How does a small protein grip a surface that is part oil and part salt? On this rubrerythrin from Methylococcaceae, the site is mostly helical, with leucine, valine and aromatic side chains scattered among acids and arginines. A binder has to cover the greasy parts without stranding charges away from water.

The target sequence is: MKKHLRNFEQAKDVLDYGIDLHGQLGALYHALGRHSDQDRAKLVLDYLGHHERERGQALRRFEQIPDVNGLDVWLQFAPNPDIERLLADCAVRPDASVDDIVDIAMRFDAALIEIYQEASRQAESTPAKGLFDHLVDMATQERQRFVRDVEWVQDI

The starting design, a 90-residue minibinder, is: MISRKEIEDYLVEKLREIFGMPPSEARDVVRELIDAVERGDDAAIEELVERVLERFKGASPYKQVELDYRLGSLVNFAKFLVLRRRLEER

Predicted starting complex, target first:
């Protein structure tokens, strides 16, 4: 029940959600890569899987910075259910094209940025708001850079 | 086919955006990185990363985590580009 109707109650819950999502995406991309017969797709999926693992590790490090004791700040919102639907849809399309995979990655990035933005709006405690503002800025810059990197991925 | 020079130029641009390095310094770092990636020398890559990040140890904890992540992301992409180039050479 709780997994289907998750509501973030503390700022820490948002970081835990992001960490878990990146882990699931990394595992998904590696699994798709293991089943692909195409060297190009395997290369892209390996890159994306490793990239997602690094993103989850970065969030874990942010969570462990000494100033983040304010992560018990009270929040009232739930993630957009479209994220869970998209994840489920990816699980039933193991032969998705590289272009489909890139589009999915971009959608997850956008969805996660929206979650951090809402967390920032609701975090009236100074430490938690500062963290989420930083995550919004960092994720937005990374998404813009990923758009440029995609030209190298899709031109193969 | 991607040339080594094209890979170098792109990674130099990214490294300068992240760290604001002078162009000649950024190119030396990128060449060292690509050489280490081509050798599969993870220890050399880690030493290079630590050296680049050393100058930012006075930054805030958030900035240090961000820069470590962004440099790691650049390394991961360098690995992708080197492997892509090898695939195209076959």
């Amino acid at each position: 029940m709780k997994k289907h109707l998750r509501n973030f109650e503390q700022a820490k819950d948002v970081l835990d959600y992001g960490i878990d999502l990146h882990g699931q995406l990394g595992a998904l991309y590696h699994a798709l890569g293991r089943h692909s017969d195409q060297d190009r797709a395997k290369l892209v999926l390996d890159y994306l899987g490793h990239h997602e693992r690094e993103r989850g590790q970065a969030l874990r490090r942010f969570e462990q910075i000494p100033d983040v004791n304010g992560l018990d700040v009270w929040l009232q919102f739930a993630p957009n259910p479209d994220i869970e639907r998209l994840l489920a849809d990816c699980a039933v399309r193991p032969d998705a094209s590289v272009d489909d995979i890139v589009d999915i990655a971009m959608r997850f990035d956008a969805a996660l940025i929206e979650i951090y933005q809402e967390a920032s709006r609701q975090a009236e405690s100074t430490p938690a708001k500062g963290l989420f503002d930083h995550l919004v800025d960092m994720a937005t810059q990374e998404r813009q850079r990923f758009v440029r990197d995609v030209e190298w991925v899709q031109d193969i | 086919m991607i040339s080594r020079k094209e890979i170098e130029d792109y990674l130099v641009e990214k490294l300068r955006e992240i760290f604001g390095m002078p162009p000649s310094e950024a190119r030396d770092v990128v060449r060292e990185l690509i050489d280490a990636v081509e050798r599969g020398d993870d220890a050399a890559i880690e030493e290079l990363v630590e050296r680049v990040l050393e100058r930012f140890k006075g930054a805030s904890p958030y900035k240090q985590v961000e820069l470590d992540y962004r440099l790691g992301s650049l390394v991961n992409f360098a690995k992708f580009l080197v492997l892509r180039r090898r695939l195209e050479e076959r």

All structures and outcomes here are computed, with each effect inferred from a modelled interface and none measured. The binder meets the target mainly through helices 1 and 4. Every swap is in the binder, and each round is compared with the working design, the best so far.

What happens with E17K, Y69N and S73R? E17 forms a salt bridge with target R148, Y69 lies across target E54, R55, A58, M138 and E142, and S73 grazes target H51 and E142. The trio is predicted to be tolerated, with no gain, and is set aside. K17 loses the bridge, and N69 keeps A58 and hydrogen-bonds to target R61. R73 pairs with target E142, perhaps offsetting the lost ring.

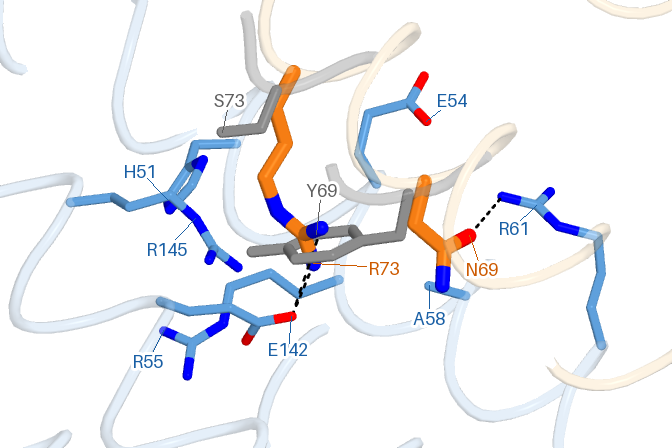
Y69N and S73R near target A58, R61 and E142, with old side chains gray, new ones orange and target residues blue. Throughout, dashed lines are the polar contacts of just the one model drawn; only those that persist from model to model count as bonds in the text.

How do R16M, I18L and P61D fare? R16 has no stable partner, I18 brushes target R145, and P61 rests on target I65. Predicted affinity increases, and all three enter the working design. L18 settles against R145, D61 still touches I65, and M16 stays off the target. Farther away, binder E88 pairs with target R40. Better packing may help, though no swap can be credited alone.

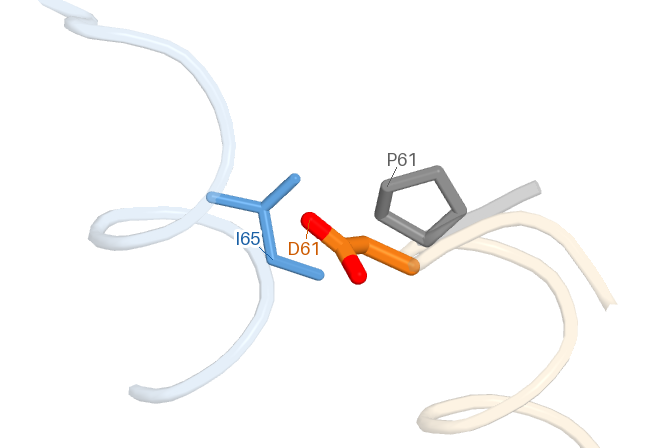
P61D beside target I65.

What about Y10F, E66L and L83I? Y10 hydrogen-bonds to target D149 and touches target W152, while E66 leans on target M138 and L83 on target L43. The calculation strongly disfavors the set. All three replacements keep their packing partners, although F10 has no hydroxyl to offer D149. The contacts leave so large a drop unexplained.

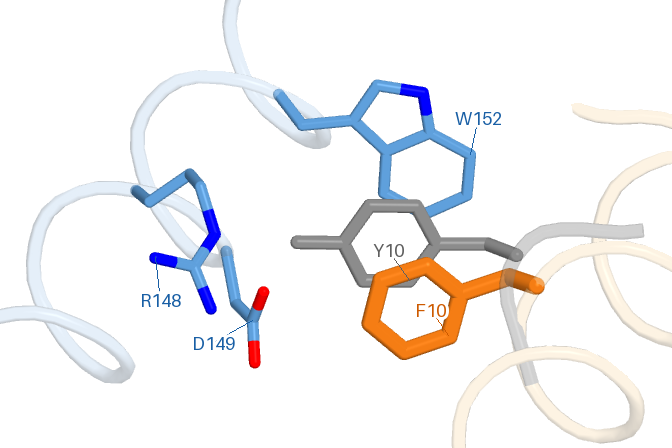
Y10F near target R148, D149 and W152.

Can the binder take E17T and F77L? E17 pairs with target R148, and F77 nestles among target Y47, D149, W152 and V153. This is predicted to destabilize the complex greatly. T17 loses the bridge, and L77 reaches only Y47. Since the bridge also vanished in round one without a net cost, the likelier cause is that leucine cannot span the space the ring filled.

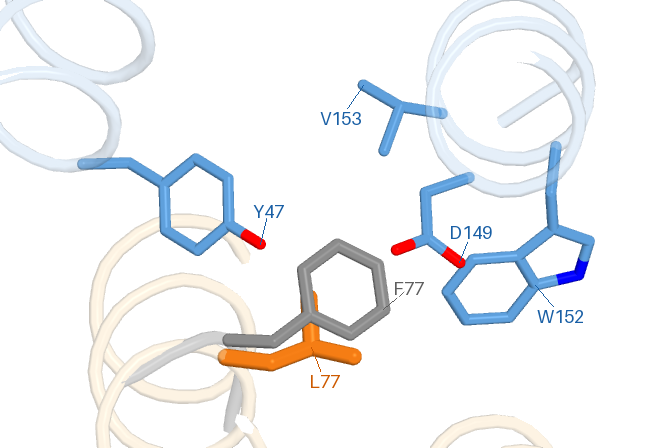
F77L among target Y47, D149, W152 and V153.

What do F77R, L81Y and L87E do? Besides F77's pocket, these involve L81's contact with target W152 and L87's with target D39, R40 and L43. The variant comes out far behind in the prediction. R77 pairs with target D149 but leaves target Y47 and V153, Y81 has no lasting contact, E87 only skims L43, and the binder shifts position. A salt bridge seems poor payment for so much hydrophobic packing.

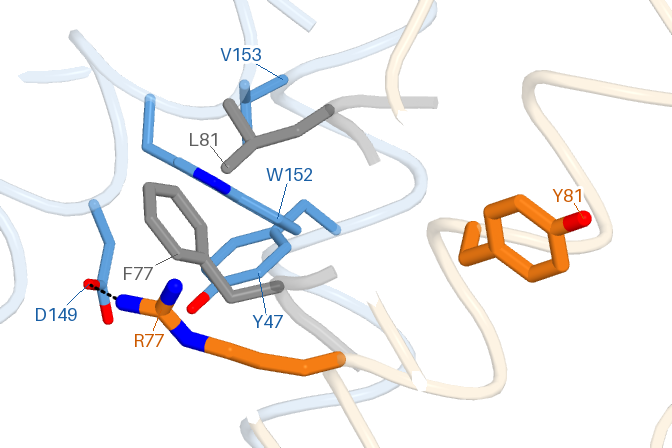
F77R and L81Y near target Y47, D149, W152 and V153.

And F77R paired with D61M? D61 sits against target I65, at the other end of helix 4 from F77's pocket. Predicted affinity decreases sharply. M61 adds contact with target F62, but R77 again gives up target Y47 and V153, and the binder again moves. The pattern suggests that F77 helps seat the helix.

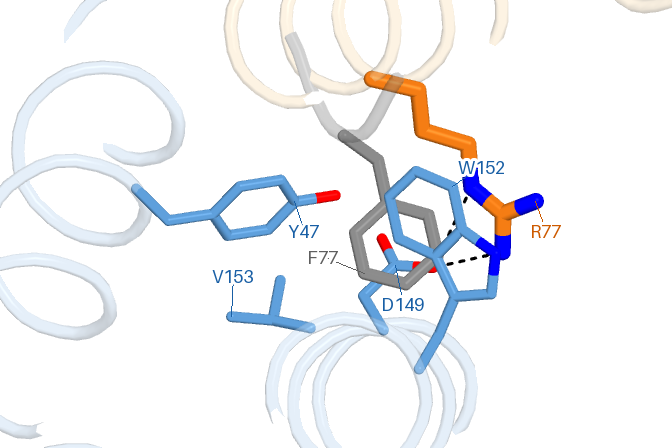
F77R among target Y47, D149, W152 and V153.

Where do L18N, E66L and L81F lead? The outgoing residues touch target R145, M138 and W152, respectively. The combination is predicted to be very damaging. N18 leaves R145, F81 loses W152, and L66 lies against target H134 and M138. Lost packing could be responsible, but E66L has now featured in two steep drops, so a greasy residue beside that histidine is also suspect.

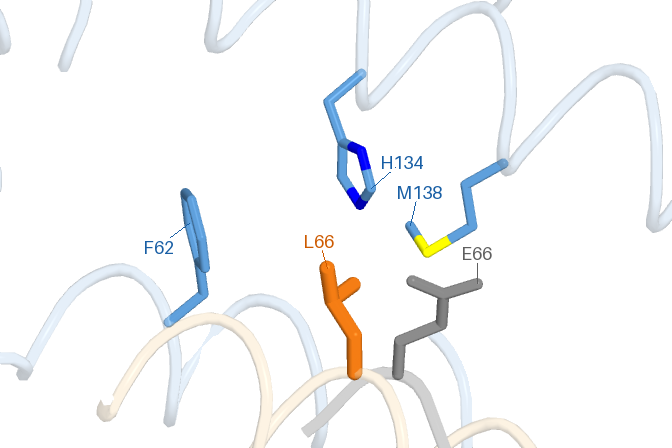
E66L near target F62, H134 and M138.

What comes of E17Q, D61W and Y62W? E17 bridges to target R148, D61 touches target I65, and binder Y62 rests on target F62 and I65. These swaps are heavily disfavored by the calculation. Q17 loses its partner, while W61 extends to target P66 and W62 to target L131 and H134. At the helix's far end, binder F80 and L87 lose contacts, so the adjacent tryptophans may be too bulky for it to lie flat.

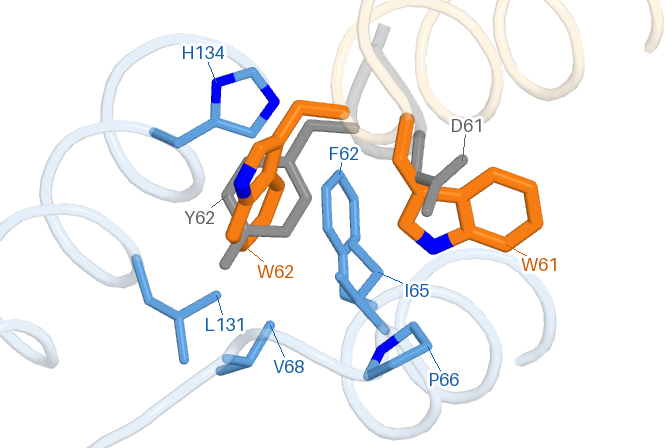
Y62W and D61W near target F62, I65, P66, L131 and H134.

Do Y10Q, Y69F and R84Q matter? The old residues all make hydrogen bonds: Y10 to target D149, Y69 to target E142, and R84 to the backbone of target V153 and I156. Predicted affinity is essentially unchanged, and the working design stands. Q10 keeps target W152, F69 covers the tyrosine's patch plus target H51, and Q84 meets target L43 and V153. Those hydrogen bonds look dispensable, perhaps because water can replace them.

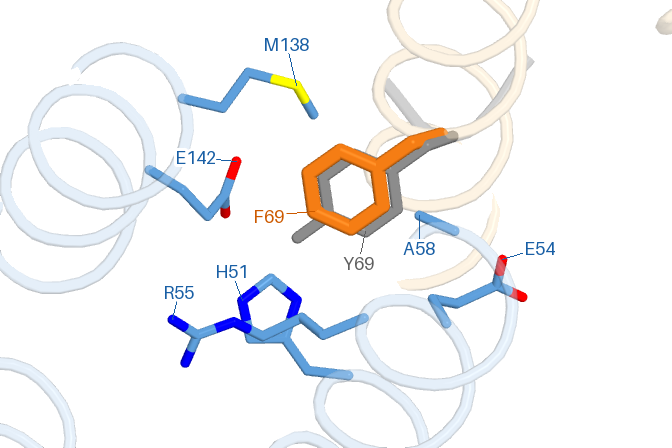
Y69F among target H51, E54, R55, A58, M138 and E142.

How about E6K, Y10A and L83A? E6 grazes target W152 and I156, Y10 engages target D149 and W152, and L83 touches target L43. The prediction comes out level, so nothing is kept. A10 still meets W152, while K6 and A83 make only glancing contact. Apparently neither 10 nor 83 needs a large side chain, which points further toward E66L in round three.

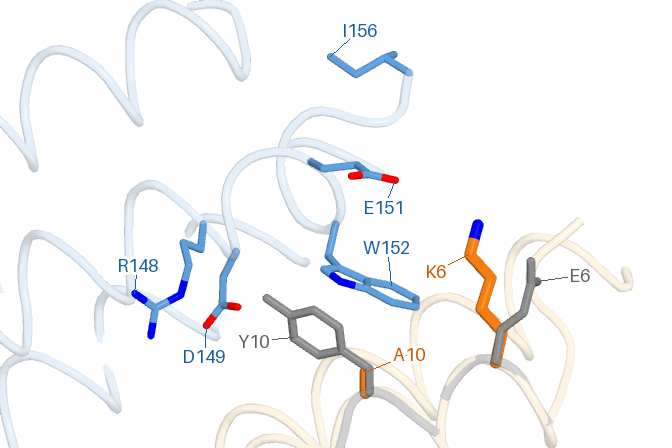
Y10A and E6K near target D149, W152 and I156.

What follows from Y62R and G72E? Binder Y62 lies on target F62 and I65, and G72 has no regular contact. The pair is predicted to stabilize the complex and joins the working design. R62 runs along target F62, L131 and H134, binder E66 regains a hydrogen bond to H134, and E72 just reaches target E54. Arginine's flexible stem may fit well here, and replacing glycine may steady the helix, but the two effects cannot be separated.

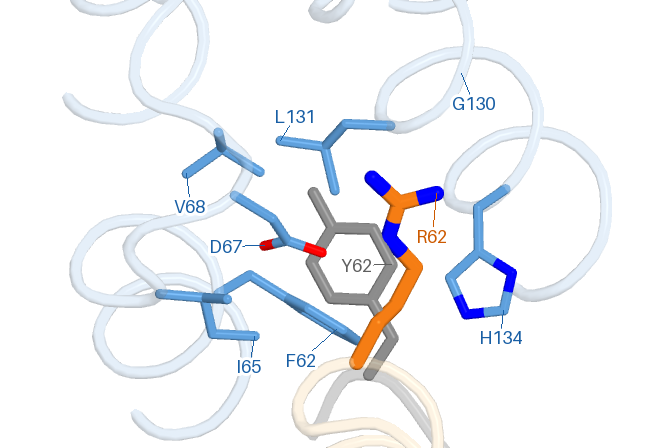
Y62R near target F62, I65, L131 and H134.

What is the effect of E6D, E66T and Y69F? E6 skims target W152 and I156, E66 hydrogen-bonds to target H134 and touches target M138, and Y69's hydroxyl bonds to target E142. The set is predicted to be advantageous, and all three carry forward. D6 remains peripheral, F69 keeps the ring's packing, and T66 preserves both of glutamate's partners. Binder K14 also pairs with target D149. Threonine may suit 66 because it can pack and, unlike leucine, hydrogen-bond, though its share of the gain is uncertain.

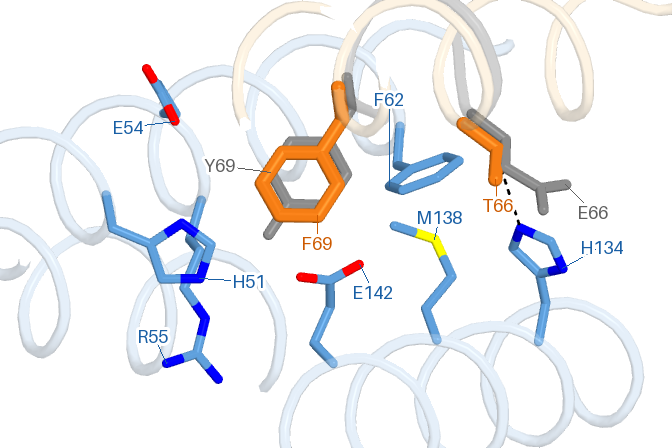
Y69F and E66T near target E54, R55, H134, M138 and E142.

Do Y10K, F69Y and E72D shift the balance? Y10 bonds to target D149, F69 covers the patch around target A58, and E72 sits near the like-charged target E54. The calculation shows no real preference, and the swaps are left out. K10 forms a salt bridge with D149, Y69 recovers its bond to target E142, and D72 touches E54. The hydroxyl at 69 again appears to matter little.

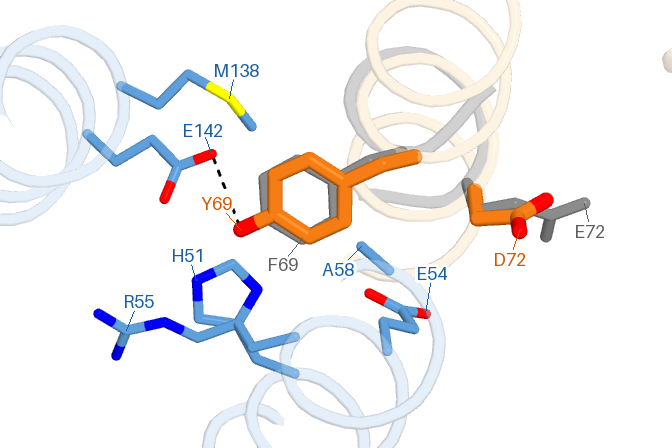
F69Y and E72D near target E54, A58 and E142.

What changes with D6N, Q64H and F80Y? D6 and Q64 only brush target W152 and R61, respectively, whereas F80 sits among target L43, V44, Y47 and V153. They are predicted to be tolerated but bring no advantage, so the working design stays. N6 and H64 remain marginal, and Y80 keeps all but V153. The shared ring probably does most of the work.

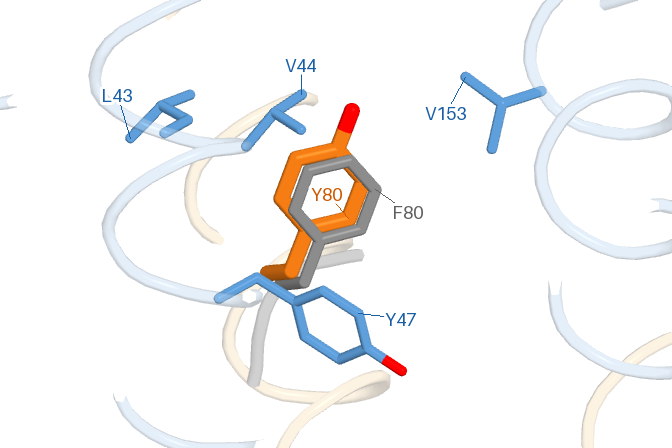
F80Y among target L43, V44, Y47 and V153.

How does the complex respond to R62K, D68E and L81D? R62 lies along target F62, L131 and H134, D68 pairs with target R61, and L81 touches target W152. Predicted affinity falls steeply. E68 keeps the salt bridge, but K62 loses L131 and D81 loses W152. Every replacement of L81 has lost that tryptophan and accompanied a large drop, making it a suspect, though always alongside other swaps.

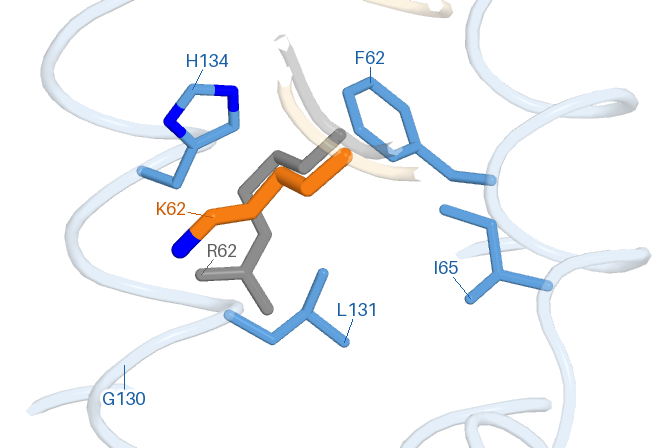
R62K near target F62, L131 and H134.

The best design is the one from round twelve, carrying E6D, R16M, I18L, P61D, Y62R, E66T, Y69F and G72E. It comes out far ahead of the start in the prediction, with a confidently modelled interface.

Its sequence is: MISRKDIEDYLVEKLMELFGMPPSEARDVVRELIDAVERGDDAAIEELVERVLERFKGASDRKQVTLDFRLESLVNFAKFLVLRRRLEER

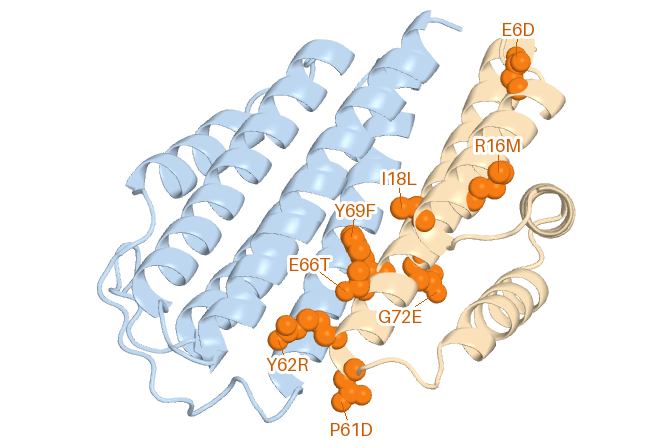
The final complex, with the target pale blue, the binder pale orange and side chains that differ from the start as orange spheres.

So what does this target want? The predictions favor a well-seated helix 4, with phenylalanine at 77 against target Y47 and V153, an aromatic ring at 80 over target L43 and V44, and leucine at 81 against target W152. At the other end, they favor arginine at 62 along target F62 and L131, and a polar residue such as threonine at 66 beside target H134. Either phenylalanine or tyrosine serves at 69. Binder K14, D68 and E88 supply salt bridges in the model, although their individual worth is untested, and positions 6, 10 and 83 look forgiving.

The predictions argue against leucine or arginine at 77, rings or an acid at 81, leucine at 66, and paired tryptophans at 61 and 62. Each warning comes from swaps made in combination, but together they suggest preserving snug packing before adding polar contacts.